# Nanobody swaps against a PIN-domain protein

The target is a putative nucleic acid-binding protein from Chromatiaceae that contains a PIN domain.

Target sequence: MPDCRVVNASPLITLAKVGQLGLLEEPGFALIIPDPVAREVLRWPAEDPARKALSAGWGGTPVPVAPDVDIMEWGLGPGESGVLTLARSRQCVAVIDDGAARAAAVALGVRLTGTLGLVLRAARLGRIASAAEILEQLIDVGLRLNNDVVRDALAQVTGESWPRR

Starting nanobody, numbered sequentially: QVQLQESGGGLVQSGGSLRLSCAASRNISSIDVMGWYRQAPGNQRELVASIANDDSAAYVDSVKGRFTISRDIAENTVYLQMNSLNPEDTAVYYCKGFIFYEELNKEYWGKGTQVTVSS

Computed backbone of the complex, before any changes:
Amino acid sequence: MPDCRVVNASPLITLAKVGQLGLLEEPGFALIIPDPVAREVLRWPAEDPARKALSAGWGGTPVPVAPDVDIMEWGLGPGESGVLTLARSRQCVAVIDDGAARAAAVALGVRLTGTLGLVLRAARLGRIASAAEILEQLIDVGLRLNNDVVRDALAQVTGESWPRR
Amino acid sequence: QVQLQESGGGLVQSGGSLRLSCAASRNISSIDVMGWYRQAPGNQRELVASIANDDSAAYVDSVKGRFTISRDIAENTVYLQMNSLNPEDTAVYYCKGFIFYEELNKEYWGKGTQVTVSS
């Protein structure tokens, strides 16, 4: 059976701003957008690239979710709670960048990646030429990344320097 | 590859405290999530606490208010401060590191340290 990813709002918004929503369209992964995530994206300004993409049907029909009670106890936002609930119930990879939500995902036994992981995987698979270039663009539009994590990840996965020269 | 080494276990009276340490072979600022797990005899290994690389922490209900997970980047070590211990906390405690960029959900485990809480 094909694998799946449940995506939070932050990866959608930041990837869309740099024209990289295609990283979520990897063959072999069904993309799931929880309804509370879609609602969050649709509250952004009308010109926002992620809002425009979702309004045009990108990513398919958002999936309704009532967050599990134990997940609600972690004090996360409704989007993150929906992501973790669906990712656990459907055994999908959660795509989350927020630290509290990532710690919760590990605590719940939910498979996890983030925007950094998507970029690194795309570069490893040859779907993009430079992970470092895309990561610079993502940081410029507001993605928060730990520089030590990025430096180590680029060195291990692509051999690229961080920061770029 | 990440190597993890736990220490600080031992025998303690009920109501006492212990601090577990997990030394990493890699700069812990580059490890996405680290956590403590425990396994009592005859049981499955269960999460106790986790900490992300921005120091956001999560705890299971049975240890909330009694246990604190923290990091010391300079010492390259993750700690589990365990207060108000009771016999149900008796287990082998394992440190776990999680590095997502090497594979989706790449995991590294330590060898474990025994904690025994006597009545």

Every structure here, and every gain, loss or lack of change, is a computational estimate rather than a measurement.

## S30->Y/A58->Y/Y101->R/N105->Y

Computed binding drops sharply with these swaps, and the starting design remains the baseline. The mutant has no reliable pose. In the baseline, Y101 of CDR3 lies against target L120, A153, Q156 and V157, a mostly nonpolar patch that may suit arginine poorly. The new tyrosines also add bulk, so the cause is unresolved.

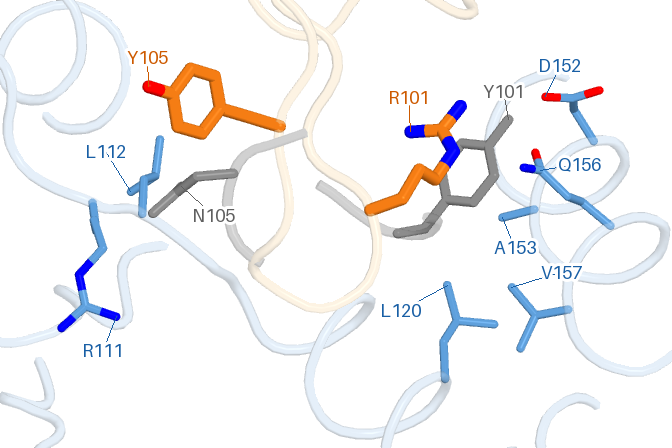
Y101->R and N105->Y near target R111, L112, L120 and V157, with old side chains gray, new ones orange and target residues blue. The close-ups each come from a single predicted structure, whose polar contacts are dashed; a bond that most other predictions lack is treated as absent in the text.

## D32->Y/D54->Y/F98->M

The predicted effect is strongly negative, and the swaps are dropped. No dependable pose emerges. Tyrosine cannot replace the salt bridge from D32 in CDR1 to target R102, which is one plausible cause. The mutant also alters F98, which rests on target V106, and D54, which grazes target G99.

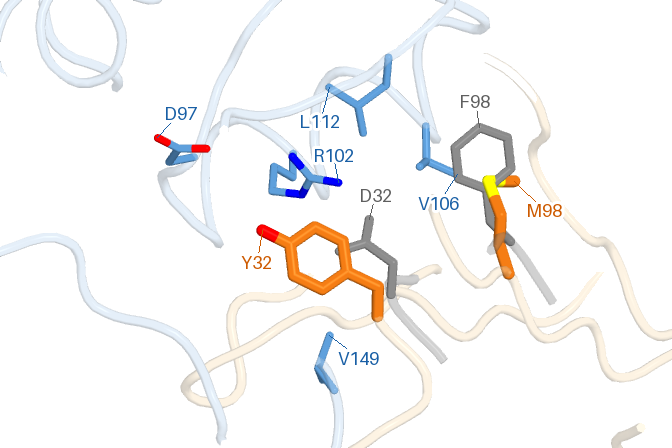
D32->Y and F98->M near target R102, V106 and L112.

## S50->L

The modelled interface improves, and this mutant becomes the baseline. S50 in CDR2 hydrogen-bonds to the backbone of target A103, whereas leucine packs against target A103, V106 and A107. Covering this nonpolar helix face appears to be worth more than the serine's bond, even though binder S56 also loses its hydrogen bond to target A100.

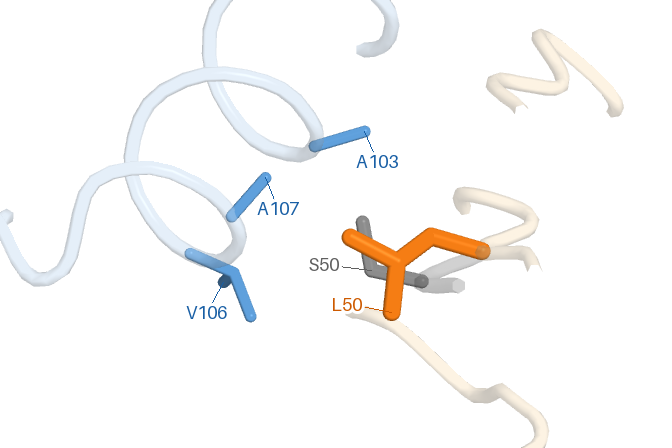
S50->L beside target A103, V106 and A107.

## D32->E/A52->S/N53->D/L104->S

Computed binding goes up, and all four swaps carry forward. The longer E32 keeps the salt bridge to target R102 and also reaches target V149. S52 sits on target G99 as the alanine did, D53 makes only light contact, and position 104 has no lasting partner before or after.

Binder Y101 gives up its hydrogen bond to target D152 and gains packing on target L116 and L120. The extra nonpolar contact may explain the gain, but no single swap can take the credit.

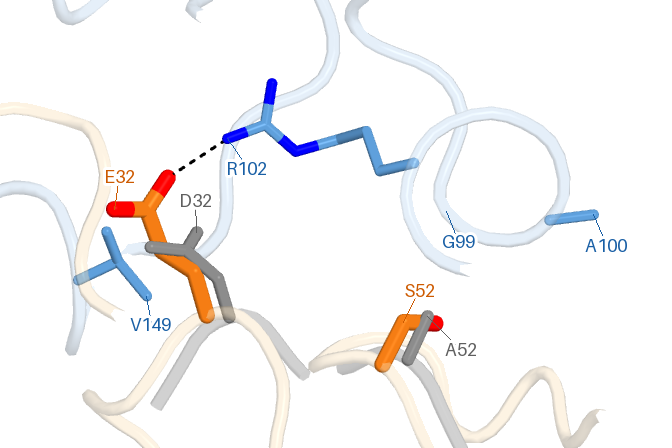
A52->S and D32->E near target G99, R102 and V149.

## S30->D/L50->S/Y101->N/E103->Y

The modelled interface deteriorates badly, so the baseline stays. No trustworthy pose is found, and each swap has a plausible cost. D30 brings negative charge to a position beside target D148 and D152. S50 and N101 give up nonpolar bulk, and Y103 cannot form the salt bridges that E103 makes with target R121 and R124.

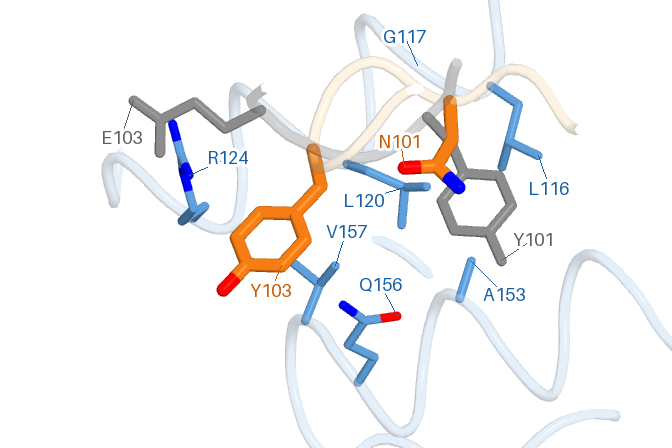
Y101->N and E103->Y near target L116, L120, R124 and V157.

## L50->Q

This swap has a negative predicted effect, and leucine is retained. Glutamine hydrogen-bonds to the backbone of target A103, as serine once did, and still touches target A107. However, packing on target A103 and V106 disappears and the nanobody shifts. With both polar residues trailing leucine, the site seems to prefer a hydrophobic side chain.

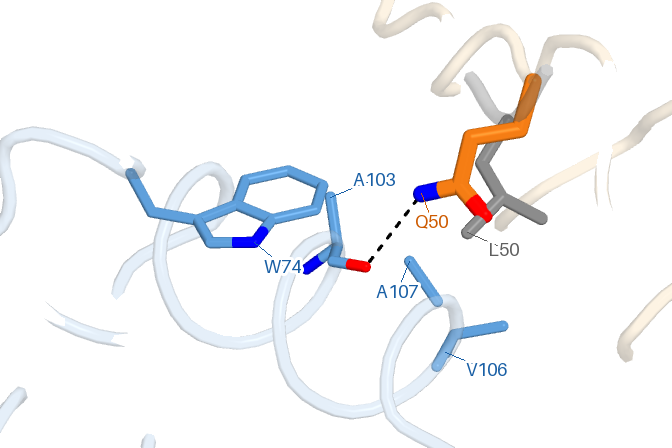
L50->Q near target W74, A103, V106 and A107.

## E32->G/S56->Q/F100->Y/Y101->D

Computed binding falls steeply, and nothing is kept. The model cannot place this mutant with confidence. Glycine removes the side chain that pairs with target R102, while D101 puts a charge where tyrosine lay among target L116, L120, V149, A153 and V157. Either could be costly, and the other swaps may contribute.

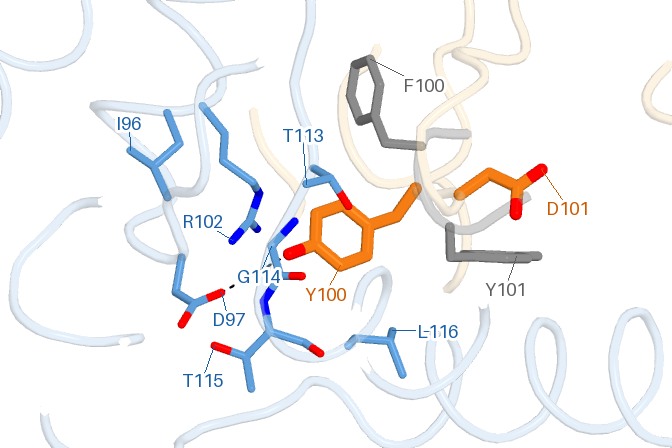
F100->Y and Y101->D near target D97, R102, T113 and L116.

## S30->Y/E103->D/N105->Y

The predicted effect is heavily negative, leaving the baseline in place. The pose moves, and Y30 trades the serine's contacts with target D148 and D152 for the nonpolar patch that Y101 occupies in the baseline. The shorter D103 makes a backbone hydrogen bond with target R121 but no salt bridges. Y105 gains packing on target L112, yet the new nonpolar contacts apparently do not repay the lost polar ones.

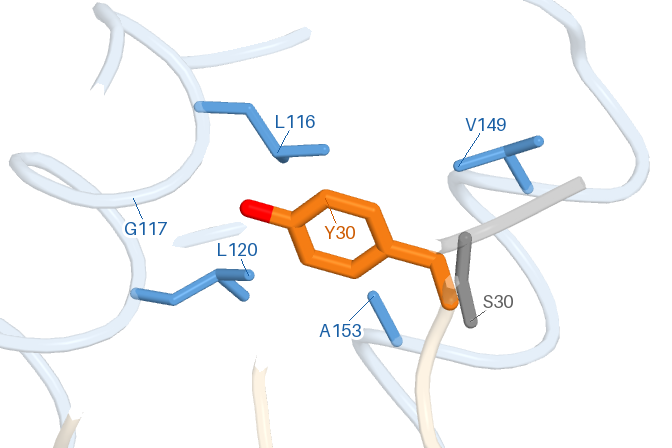
S30->Y near target L116, L120, V149 and A153, with the old binder laid onto the new pose.

## K106->P

Computed binding is essentially unchanged, and the baseline keeps its lysine. Neither residue at this CDR3 position makes sustained contact with the target. The loop seems to tolerate proline's restricted backbone here.

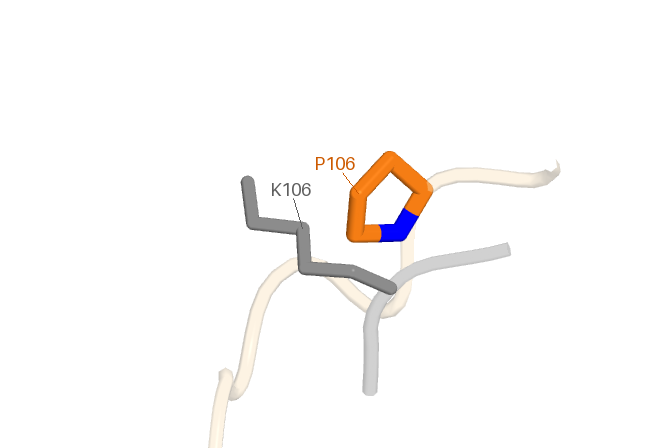
K106->P, with no target residue close enough to be drawn.

## F98->N

The predicted effect is neutral, so the swap is not adopted. F98 in CDR3 packs on target V106, which asparagine only brushes. The ring may be dispensable because binder L50 and F100 also cover that valine.

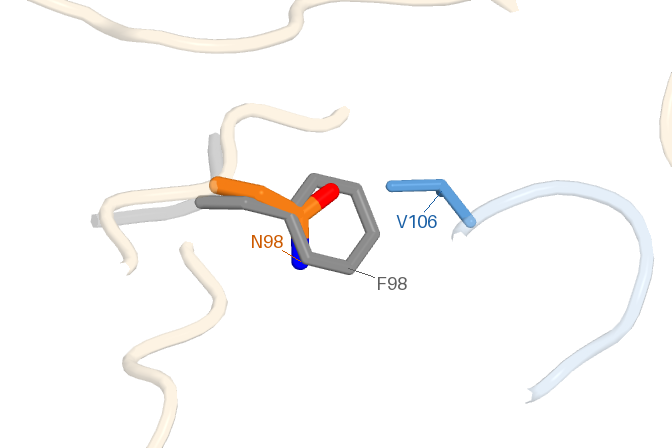
F98->N beside target V106.

## E32->Y/S52->K/E103->Q

A large deterioration of the modelled interface rules this mutant out. It has no credible pose. The swaps remove the acids that pair with target R102, R121 and R124, and put a long, positive lysine where a small serine sits against target G99. Poorer charge matching and crowding are both possible causes.

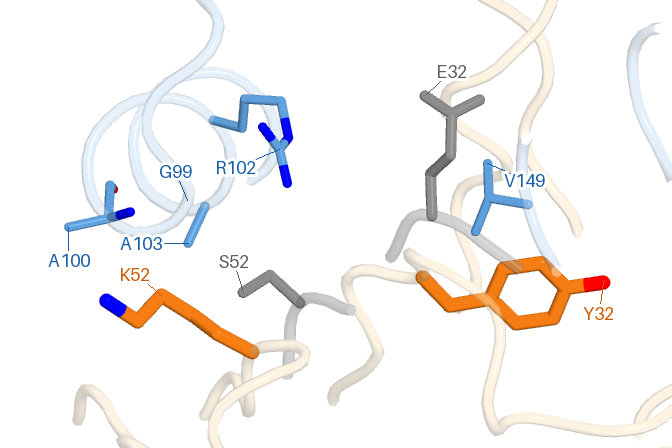
E32->Y and S52->K near target G99, A100, R102 and V149.

## F98->W/E102->Y/N105->I

Computed binding goes far down, and the baseline holds. W98 still packs on target V106, Y102 gains contact with target V157, and I105 loses the asparagine's light touch on target L112. Although unchanged, binder E103 loses its salt bridges to target R121 and R124, and S30 loses its hydrogen bond to target D152. These indirect losses may outweigh the added packing.

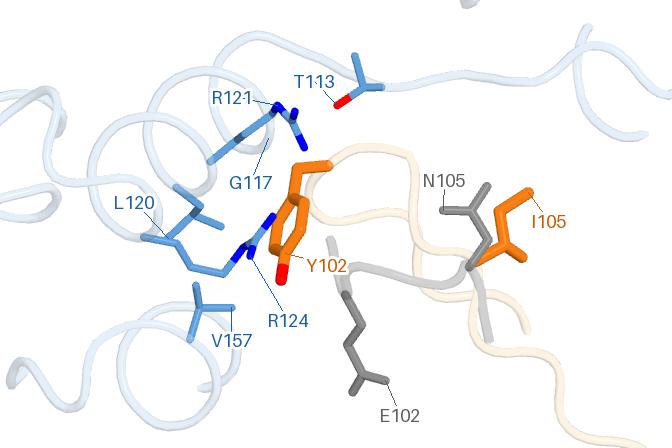
E102->Y and N105->I near target R121, R124 and V157, with the old binder laid onto the new pose.

## E32->T

The modelled interface deteriorates, and glutamate stays. Short, neutral threonine hardly reaches target R102 and no longer packs on target V149. Binder D53 picks up a salt bridge to R102, but F100 loses target V106 and Y101 loses target L116. This single swap suggests that the charge or reach of E32 helps seat the neighbouring loops.

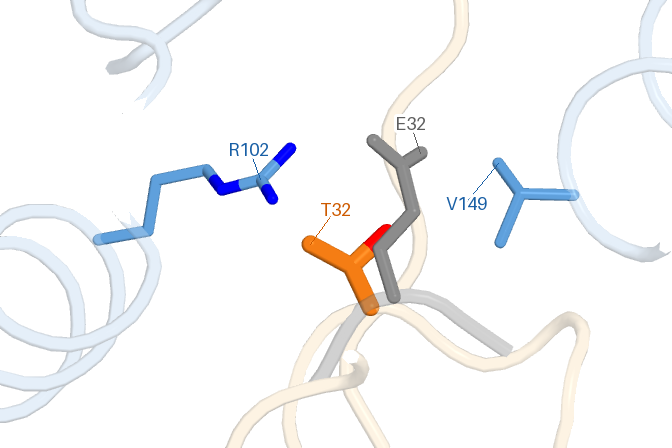
E32->T near target R102 and V149.

## A57->T/F98->N/K106->P

The predicted effect is positive, and the mutant takes over as the baseline. Positions 57 and 106 have no persistent target contact before or after, and N98 only skims target V106. Elsewhere, binder D53 gains a backbone hydrogen bond with target N146 and E103 packs on target R121, while R26 loses its salt bridge to target D152.

F98->N and K106->P are each neutral alone, so the gain may come from A57->T or from the combination. The swapped residues' own contacts do not explain it.

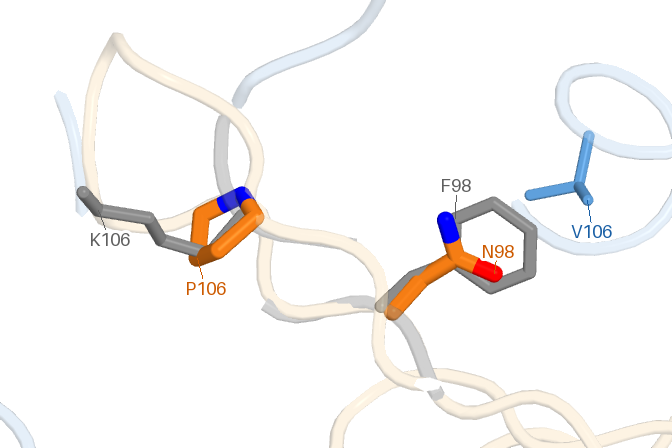
F98->N and K106->P, with target V106.

## N27->H/D53->S/S56->A/F100->S

Computed binding declines sharply, and the swaps are discarded. S100 hydrogen-bonds to target R102 but abandons the phenylalanine's packing on target V106 and L112. In CDR2, S53 and A56 lose hydrogen bonds to target N146 and A100, respectively, while H27 in CDR1 loses a faint contact. The damage is probably spread across several positions.

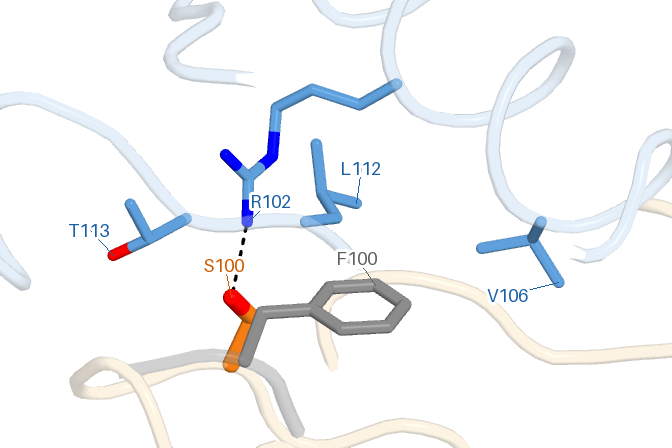
F100->S near target R102, V106, L112 and T113.

## S29->R/D53->T/F100->W

The modelled interface becomes much poorer, so the baseline stands. R29 forms a salt bridge with target D148, but both R29 and T53 lack the backbone hydrogen bonds that their predecessors made with target N146. The pose shifts, with W100 leaving target V106 and L112 for target L116, G117, L120 and A153. The larger ring may be competing for the site Y101 normally fills.

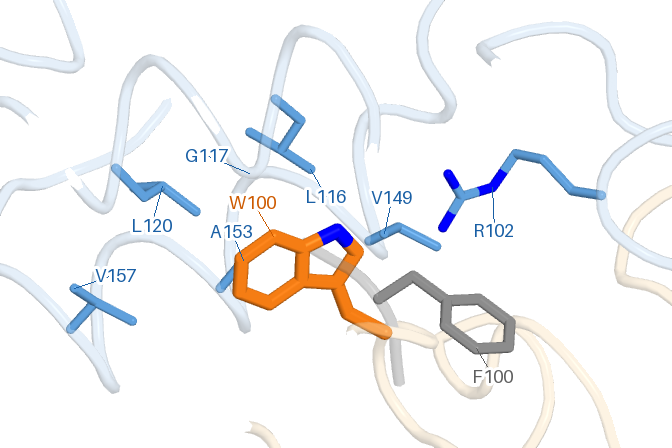
S29->R, D53->T and F100->W form this mutant, of which F100->W is shown near target L116, L120 and A153, with the old binder laid onto the new pose.

## R26->T/D54->V/E102->D/N105->Q

Computed binding goes down, and the swaps are not kept. V54 removes a negative charge near target D98, but it loses the aspartate's hydrogen bond to the backbone of target G99, and binder S52 loses its bond there too. D102 hydrogen-bonds to target Q156 as Y101 stops doing so, Q105 bonds to the backbone of target L112, and T26 falls out of contact. The weakened CDR2 hold on G99 may outweigh the new bonds.

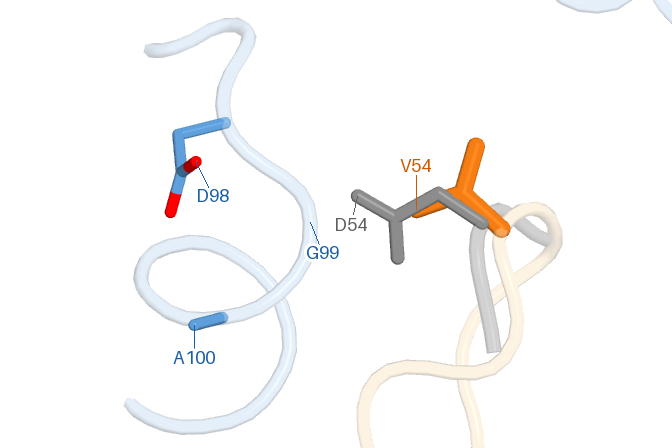
D54->V near target D98, G99 and A100.

## What the target wants

The best design carries D32->E/S50->L/A52->S/N53->D/A57->T/F98->N/L104->S/K106->P. Its computed binding is far above that of the starting nanobody, and its interface is predicted with confidence.

Final sequence: QVQLQESGGGLVQSGGSLRLSCAASRNISSIEVMGWYRQAPGNQRELVALISDDDSTAYVDSVKGRFTISRDIAENTVYLQMNSLNPEDTAVYYCKGNIFYEESNPEYWGKGTQVTVSS

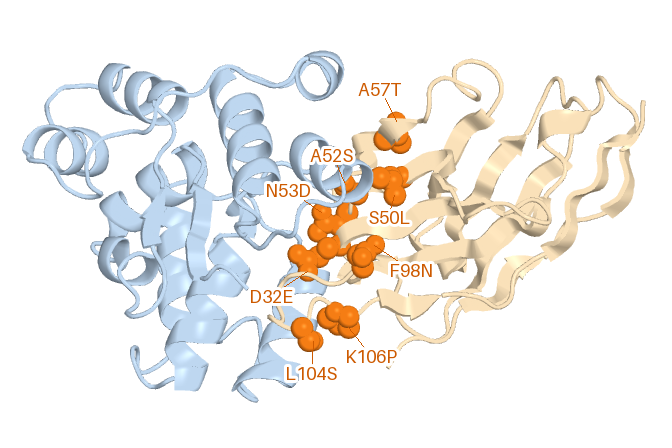
The final complex, with the target pale blue, the binder pale orange and side chains that differ from the start as orange spheres.

The predictions favor a hydrophobic centre: binder L50 on target A103, V106 and A107, F100 on target V106 and L112, and Y101 on the patch around target L116, L120 and V157. They also favor long acidic side chains facing the target's arginines, with E32 at R102 and E103 at R121 and R124. Around these, small polar residues supply hydrogen bonds: S29 and S30 to target D148 and D152, and CDR2 positions 52, 53, 54 and 56 to target G99, A100 and N146.

Single swaps give the clearest support for L50 and E32, and show that positions 98 and 106 tolerate change. The other preferences are inferred from contacts and combined swaps. On that evidence, the predictions argue against polar residues at 50, losing the acid at 32 or 103, replacing the ring at 101, adding bulk at 29 or 30, and making 100 much smaller or larger.